# Designing a minibinder against a flavodoxin-like domain

The target was a flavodoxin-like domain-containing protein.

Target sequence: MAKSLIVYFSHSGNTEVIANIINDKVKGDLFKIDTVEVYPTSYSEVVEVAKKEKESNSRPKVTTKVENMSYYNVIYIGFPNWWSTMPMSVFTFLESYDFTDKTVIPFCTHGGGKMGNSQVDIKKLCPKSNVLRGFSISGSSVRASEKEVSIWLQKLGMIP

Starting minibinder: MSEELKKKVSQALIDLIKQQRVFSEPGFSPKIIVEVVKEKFPEVSVEEIKELLKKAIKEVFGN

The two are predicted to dock like this:
């Protein structure tokens, strides 16, 4: 039986919506990535902060900890597309745990750029895990996505 | 507005549409684009920005 952890970073809430839809179907545990330094709410400011983080290849500190990662065999990892990849705080999270022999399933919200390079980046960060094909959806479509999420999870064999 | 200002506003709109494709926490959002451009060009009315945005959307996404 799959023991699922649904991990996500969400700034405007769109990725959080998808995380909840996934968890309604797979009945796992939700885990939100929170950062020590809070991102600005202004669009123009967060764009620049995120750009600098990517350009410097930074690892923003995260406040939240998974207490028992060994319990979970399926890890969903969700994020918005930030500069054609994951927010750098998601890199911090993925580098903090050993995902050997776990299944890792990405999901991404975007404004047209889909997953960007995030699938490749996750495979590099989790080389001893089974990284499955991720799900991407426009942030504007997240509230009408239940059918699309179900089809994706069925194709992966995660729900009947 | 002057033709020079109109070109600057139009270019800012095009740049923001393209930026939202590669940086997308809310997704594609005309509302955010208008707000950001209004901040940068406070002398231009929201109505003028919205009209130019319609043209910029057609230019970026094609015919």
């Amino acid at each position: 039986m799959a023991k699922s952890l649904i991990v996500y970073f969400s700034h405007s809430g769109n990725t959080e919506v998808i995380a909840n839809i996934i968890n309604d179907k797979v009945k796992g545990d939700l885990f939100k990535i929170d950062t020590v330094e809070v991102y600005p709410t202004s669009y123009s400011e967060v764009v620049e902060v995120a750009k600098k983080e990517k350009e410097s290849n930074s690892r923003p500190k995260v406040t939240t900890k998974v207490e028992n990662m060994s319990y979970y065999n399926v890890i969903y990892i969700g994020f918005p597309n930030w500069w054609s990849t994951m927010p750098m705080s998601v890199f911090t999270f993925l580098e903090s745990y050993d995902f050997t022999d776990k299944t890792v399933i990405p999901f991404c919200t975007h404004g047209g750029g889909k997953m960007g390079n995030s699938q490749v980046d996750i495979k590099k960060l989790c080389p001893k895990s089974n990284v499955l094909r991720g799900f991407s959806i426009s942030g504007s479509s997240v509230r009408a996505s239940e059918k699309e999420v179900s089809i994706w999870l069925q194709k992966l064999g995660m729900i009947p | 507005m002057s033709e020079e200002l109109k070109k600057k506003v139009s270019q800012a709109l095009i740049d923001l549409i393209k930026q939202q494709r590669v940086f997308s926490e809310p997704g594609f959002s005309p509302k955010i684009i208008v707000e950001v451009v209004k901040e940068k060009f406070p002398e231009v009315s929201v109505e003028e920005i919205k009209e130019l945005l319609k043209k910029a959307i057609k230019e970026v996404f094609g015919n």

All structures and binding effects described here were predicted by computation, and none was measured in the laboratory.

## The binder's second and third helices

The first candidate, K55P, ranked about the same as the starting design, which remained the current lead. Neither lysine nor proline at this position in the binder's third helix made a lasting contact with the target. Proline usually disrupts a helix, but any such cost did not show in the ranking.

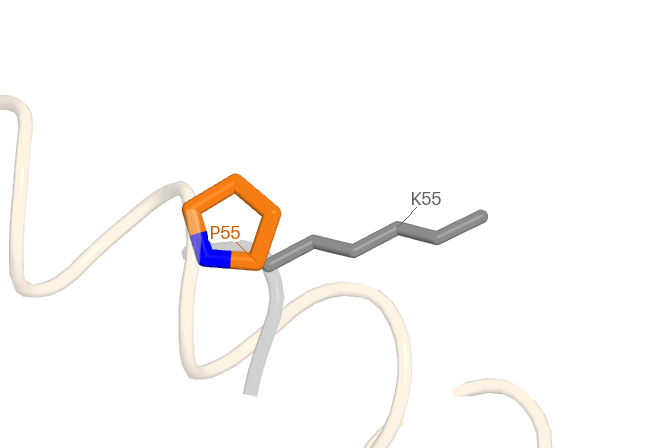
K55P, with the old side chain in gray and the new one in orange; target residues, blue in the close-ups, are too distant to appear here. Dashes in these pictures mark polar contacts in a single prediction; the discussion ignores those that don't recur across predictions.

V36A, in the binder's second helix, ranked worse. Val36 had only grazed the target's Tyr43 and Ser44, yet with alanine the binder could not be placed reliably. So light a contact hardly explains the result, and the valine may also have supported the binder's own fold.

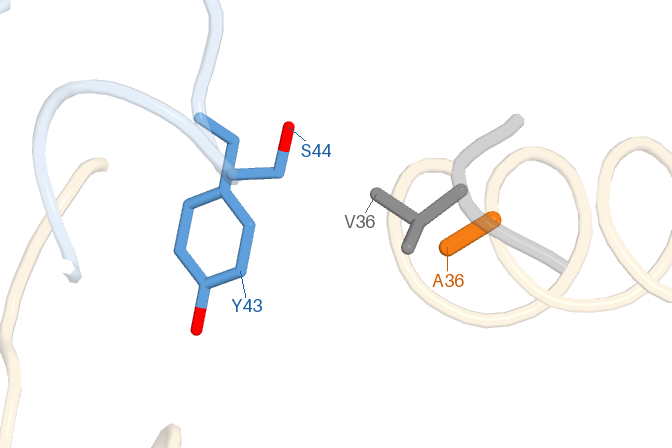
V36A beside the target's Tyr43 and Ser44.

## The binder's first helix and the loop after it

The loop substitution E25N ranked better and became the current lead. The binder's Glu25 had rested against the target's His11, Ser12 and Pro80, hydrogen bonding to the side chain and backbone of Ser12. The shorter, neutral asparagine instead bonded to His11 and leaned on the target's Val46. The backbone of binder Ser24 gained a hydrogen bond to target Trp82, while binder Gln19 lost contact with target Val47. A carboxylate is costly to take out of water, and the glutamate may have found too few partners to repay that cost.

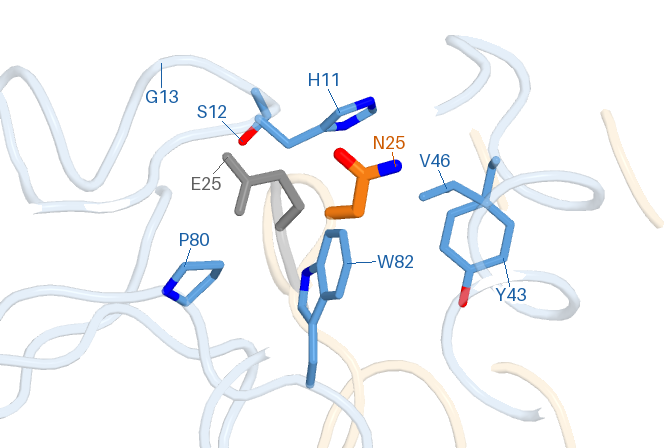
E25N among the target's His11, Ser12, Val46, Pro80 and Trp82.

Q20S, in the first helix, ranked far worse than the current lead. The binder's Gln20 had lain against the target's Tyr43, and with serine there was no dependable model of the complex. Serine is polar like glutamine, but was probably too short to offer the aromatic ring the same surface.

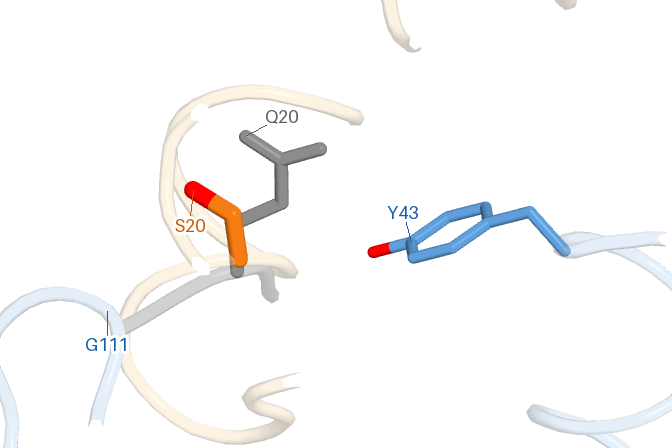
Q20S near the target's Tyr43 and Gly111.

A candidate combining D15N, Q19I and N25E ranked worse. Binder position 15 had no stable contact before or after. Ile19 gave up the glutamine's hydrogen bond to target Tyr43, kept the contact with Trp83 and added Val47. The restored Glu25 lay along target residues Ser10 to Ser12 and Pro80, bonding to Ser10 and the backbone of His11 and Ser12. Binder Ser24 traded its bond to target Trp82 for one to the backbone of Thr109. Undoing the favorable E25N could account for the decline, although the other substitutions may have contributed.

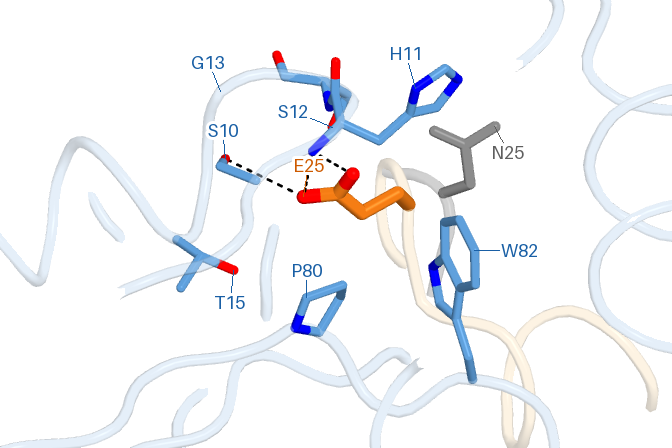
N25E with the target's Ser10, His11, Ser12, Thr15 and Pro80.

Pairing N25E with V44A also ranked worse. Binder position 44, in a later loop, did not engage the target with either side chain. In place of the asparagine's contacts, Glu25 pressed against target His11 and Trp82 and hydrogen bonded to Ser12 and Trp82. Binder Ser24 again switched from target Trp82 to Thr109.

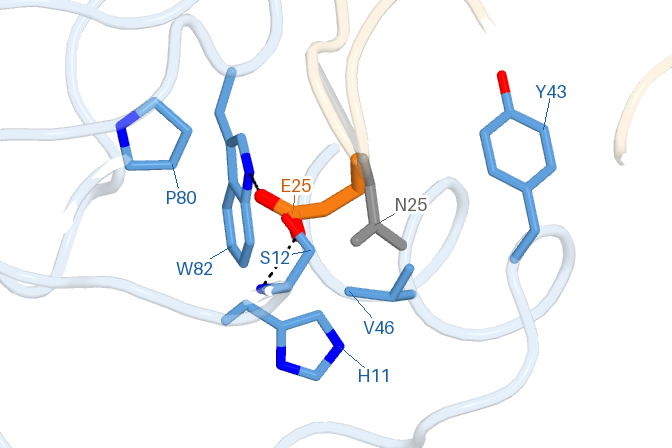
N25E near the target's His11, Ser12, Val46 and Trp82.

With N25E and V37A together, the ranking was again worse, so the current lead kept Asn25. Binder position 37, in the second helix, had no persistent target contact. Glu25 sat much as in the previous candidate, also touching target Pro80, while binder Ser24 left target Trp82 and bonded to the backbone of Thr109 and His110. The return to glutamate was the likeliest common cause of these declines: in this version of the loop, it always came with the loss of the bond between binder Ser24 and target Trp82.

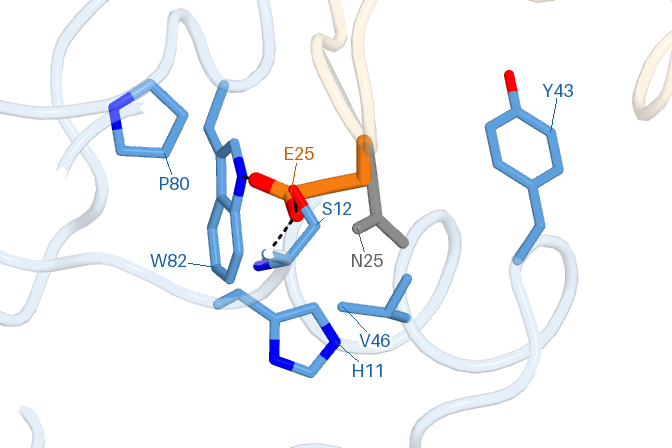
N25E with the target's His11, Ser12, Pro80 and Trp82 around it.

The combination of N25E, P26D and V46I ranked better, and all three substitutions passed into the current lead. Where Asn25 had hydrogen bonded to target His11, Glu25 now settled into the target's segment from Ser10 to Thr15. It bonded to the hydroxyls of Ser10, Ser12 and Thr15 and to the backbone of His11, Ser12, Asn14 and Thr15. In flavodoxins, the corresponding loop cradles the phosphate of the flavin cofactor, so it is a plausible home for a carboxylate.

The binder's Pro26 had offered only a backbone bond to target Asn14, whereas Asp26 bonded to Ser12 and Asn14 and paired its backbone with that of Ser140. Binder Phe23 gained contact with target Tyr43, and binder Gln19 regained target Val47. In exchange, binder Gln20 eased away from Tyr43, and binder Ser24 lost its contacts with target Trp82 and His110. The binder's own position 46, in the third helix, stayed out of the interface. Replacing the rigid proline probably let the glutamate seat fully, but no candidate tested P26D alone.

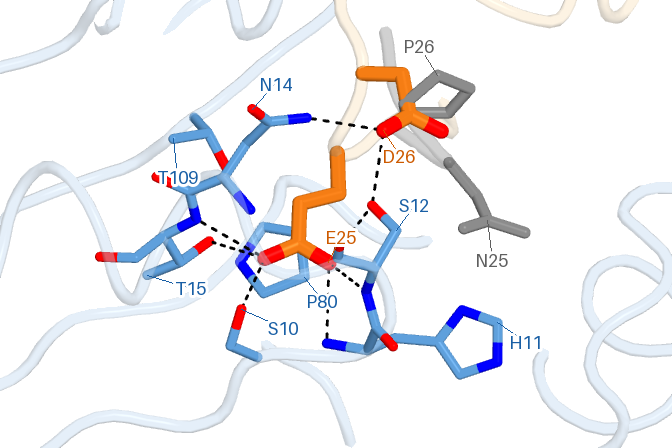
N25E and P26D beside the target's Ser10, His11, Ser12, Asn14 and Thr15.

## The target's aromatic patch and neighboring loops

I32E, in the binder's second helix, ranked worse. Both the isoleucine and the glutamate lay against the target's Tyr43, so the difference probably came from the chemistry of that contact. A branched hydrocarbon covers an aromatic ring well, whereas a carboxylate prefers to remain in water.

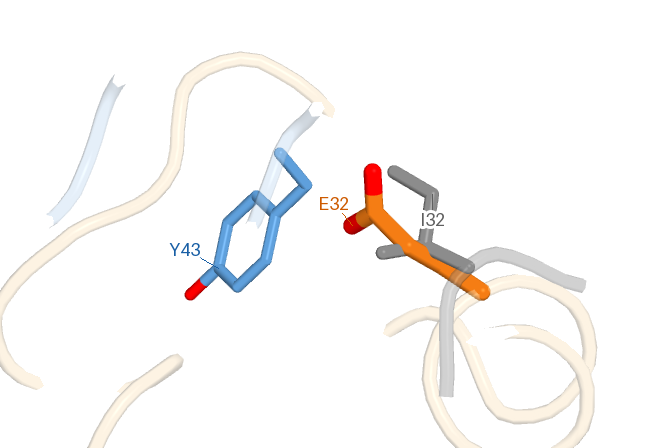
I32E next to the target's Tyr43.

The candidate carrying V22S and F23Y ranked far worse, although its contacts changed little. Binder Ser22 kept the valine's backbone bonds to target Trp83 and Ser84. Tyr23 occupied the phenylalanine's pocket, formed by the target's Tyr43, Val46, Val47, Ala50, Trp82 and Trp83, but lacked its backbone bond to Tyr43. Binder Glu25 even gained a backbone bond to target Asn14. These contacts do not explain so large a drop. Burying a hydroxyl in a nonpolar pocket and losing the valine's hydrophobic surface are both possible causes.

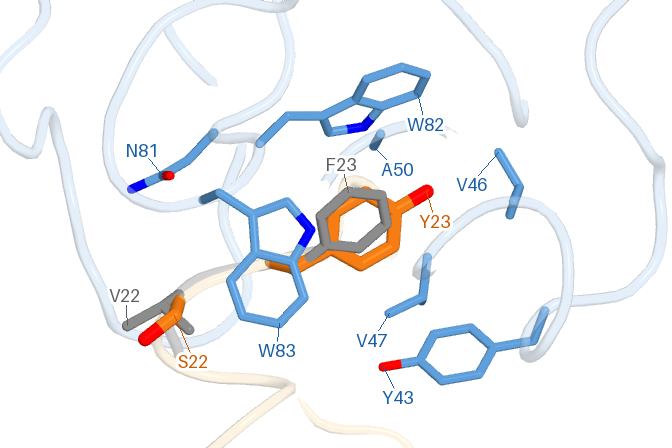
V22S and F23Y among the target's Tyr43, Val46, Val47, Ala50, Trp82 and Trp83.

R21W with E25K also ranked far worse. Binder Trp21 preserved the arginine's contact with target Gly112 and its backbone bond to Gly113, and spread onto Gly113 as well. Lys25, however, abandoned the glutamate's hydrogen bond network, lying against target His11, Tyr43 and Val46 and bonding to Thr41 and Trp82. Binder Asp26 lost its bonds to target Asn14 and Ser140 while gaining one to Ser10. The charge reversal was the more likely cause, since a site lined with hydrogen bond donors has little to offer an ammonium group.

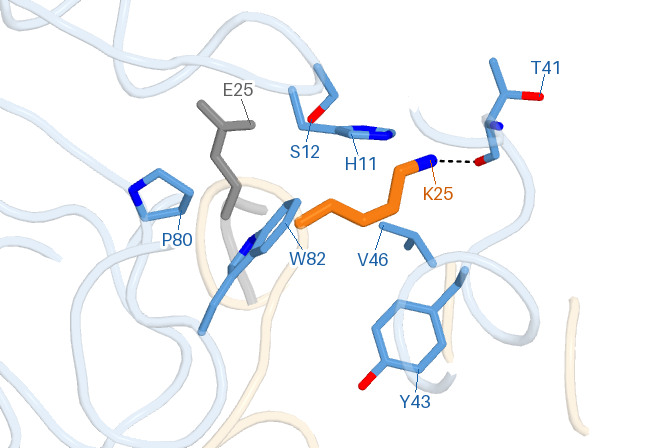
E25K with the target's His11, Ser12, Thr41, Tyr43, Val46 and Trp82.

Making V22H, F23L and S24T together gave a far worse ranking, and the binder's position became uncertain. In the current lead, binder Val22 and Ser24 paired their backbones with the target's Asn81, Trp83 and Ser84, on either side of the Phe23 ring. Leucine may have underfilled the ring's pocket, or the bulkier neighbors may have disturbed that pairing.

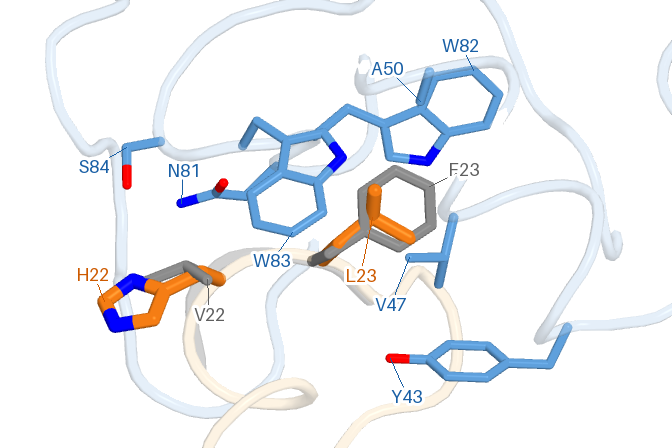
V22H and F23L near the target's Tyr43, Val47, Asn81, Trp82, Trp83 and Ser84.

The next candidate, Q20E, R21D and I32M, ranked far worse and yielded no trustworthy arrangement on the target. Binder Gln20 had brushed target Tyr43, Gly111 and Gly112, binder Arg21 had lain along Gly112 and Gly113, and binder Ile32 had covered Tyr43. Adding acids so close to an already acidic binder loop may have been unfavorable, though their effect could not be separated from that of the methionine.

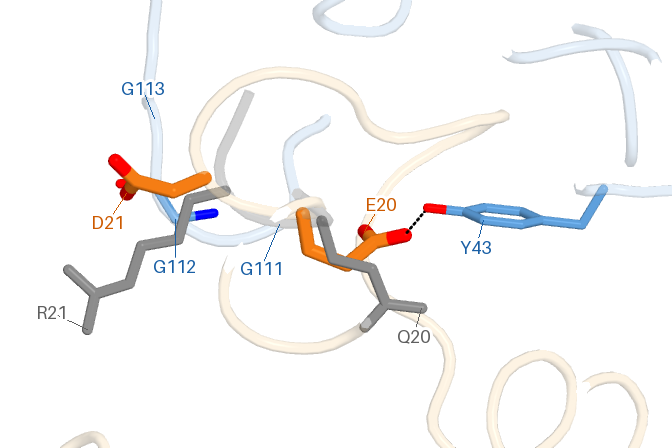
Q20E and R21D beside the target's Tyr43, Gly111, Gly112 and Gly113.

E25K, D26A and G27R together ranked far worse, with no well-defined complex. The candidate removed both binder carboxylates that had bonded to the target around Ser12 and Asn14. It also put a large side chain where binder Gly27 had skimmed target His110, Gly111 and Ser138 to Ser140. Lost hydrogen bonds and crowding could both have played a part.

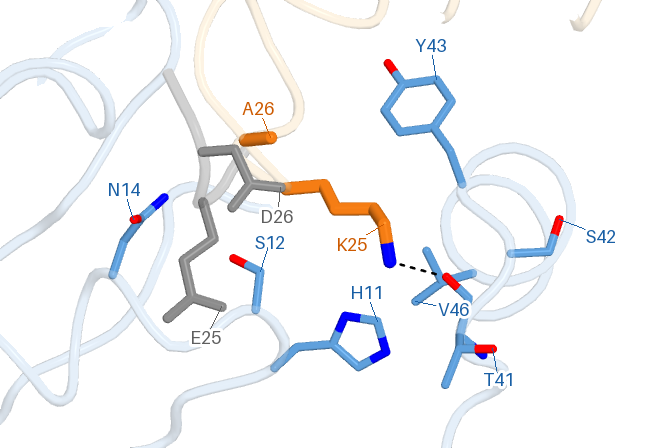
E25K and D26A with the target's His11, Ser12, Asn14, Thr41 and Tyr43.

For R21L with F23P, the ranking was far worse and the binding mode unresolved. Binder Arg21 had rested on the target's glycine-rich loop at Gly112, while binder Phe23 had filled the aromatic pocket. Proline was the stronger suspect, because it cannot reach as far as a phenyl ring, restricts the backbone and lacks an amide hydrogen.

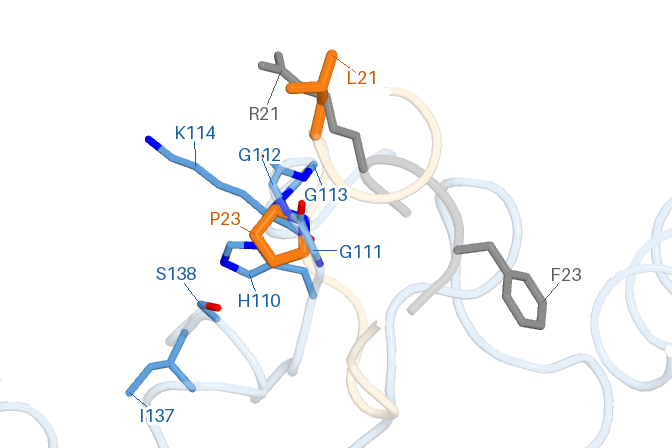
R21L and F23P laid onto the earlier design's pose, with target residues His110 to Lys114, Ile137 and Ser138.

S24K combined with E25R likewise ranked far worse, and no reliable placement emerged. Binder Ser24 had paired its backbone with target Asn81, where there may have been little room for lysine. Arginine at binder position 25 could hardly replace glutamate as an acceptor for the target's Ser10 to Thr15 segment. Every candidate with a positive charge at that position fared badly, though each carried other substitutions too.

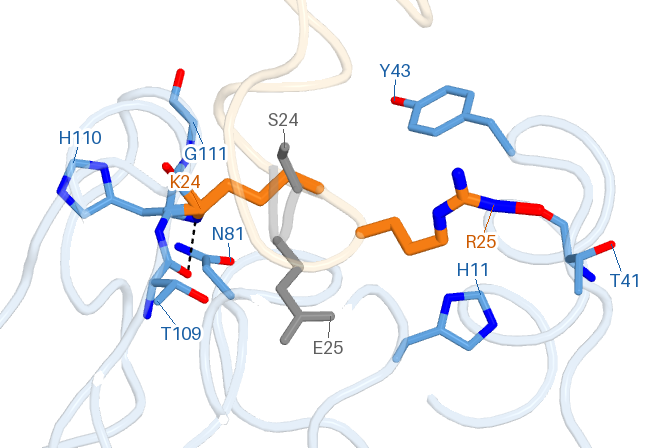
S24K and E25R near the target's His11, Tyr43, Asn81, Thr109 and His110.

Q19I with R21L, both in the first helix, ranked better and became the current lead. Binder Ile19 kept the glutamine's contacts with target Val47 and Trp83 and added Tyr43, a nonpolar setting that should suit isoleucine. Binder Leu21 retained the contact with target Gly112 and the backbone bond to Gly113, suggesting that the arginine's charge was dispensable. Binder Gln20 returned to target Tyr43, and binder Gly27 gained a backbone bond with target His110. Neither substitution can take the credit alone. Each had appeared earlier in a candidate that ranked worse, which shows how little a combination says about its individual members.

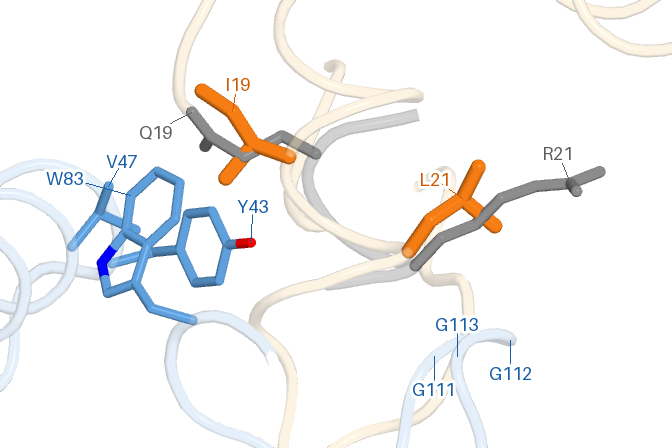
Q19I and R21L with the target's Tyr43, Val47, Trp83, Gly112 and Gly113.

D26E left the ranking about the same, and the current lead kept Asp26. The longer acid still bonded to target Ser12 and Ser140, but no longer to Asn14. Binder Glu25 picked up a backbone bond to that asparagine, while binder Gly27 lost its bond to target His110. The gains and losses appeared to balance.

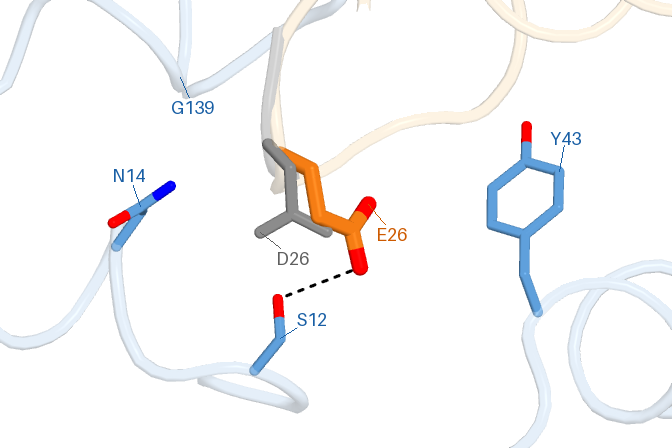
D26E beside the target's Ser12, Asn14, Tyr43 and Gly139.

## The whole interface

The best design carried Q19I, R21L, P26D and V46I, with position 25 back at its original glutamate. It ranked far better than the starting design, and its interface was predicted with confidence.

Final minibinder: MSEELKKKVSQALIDLIKIQLVFSEDGFSPKIIVEVVKEKFPEVSIEEIKELLKKAIKEVFGN

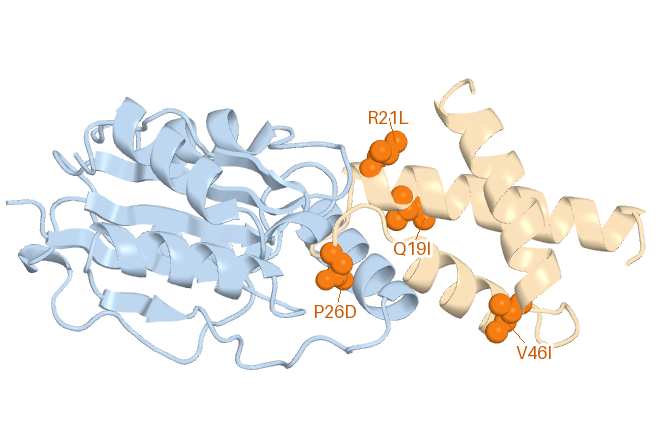
The final complex, with the target in pale blue, the binder in pale orange and the side chains that differ from the start as orange spheres.

The predictions favored an interface carried by binder residues 19 to 27, with help from Ile32. On its nonpolar side, they favored Phe23 in the pocket beside the target's Trp82 and Trp83, with binder Ile19, Gln20 and Ile32 gathered around target Tyr43. Binder positions 21, 22, 24 and 27 bonded through their backbones, and the best design had hydrophobic side chains at 21 and 22 and small residues at 24 and 27. On the polar side, the predictions favored Glu25 in the target's Ser10 to Thr15 segment, accompanied by aspartate or glutamate at binder position 26. With proline there, asparagine ranked better at 25.

The predictions argued against shortening the binder's Gln20 to serine or Val36 to alanine, and against an acid at position 32. On the less direct evidence of combined substitutions, they also disfavored a positive charge at 25, acids at 20 and 21, polar residues at 22, larger side chains at 24 and 27, and replacing Phe23 with tyrosine, leucine or proline.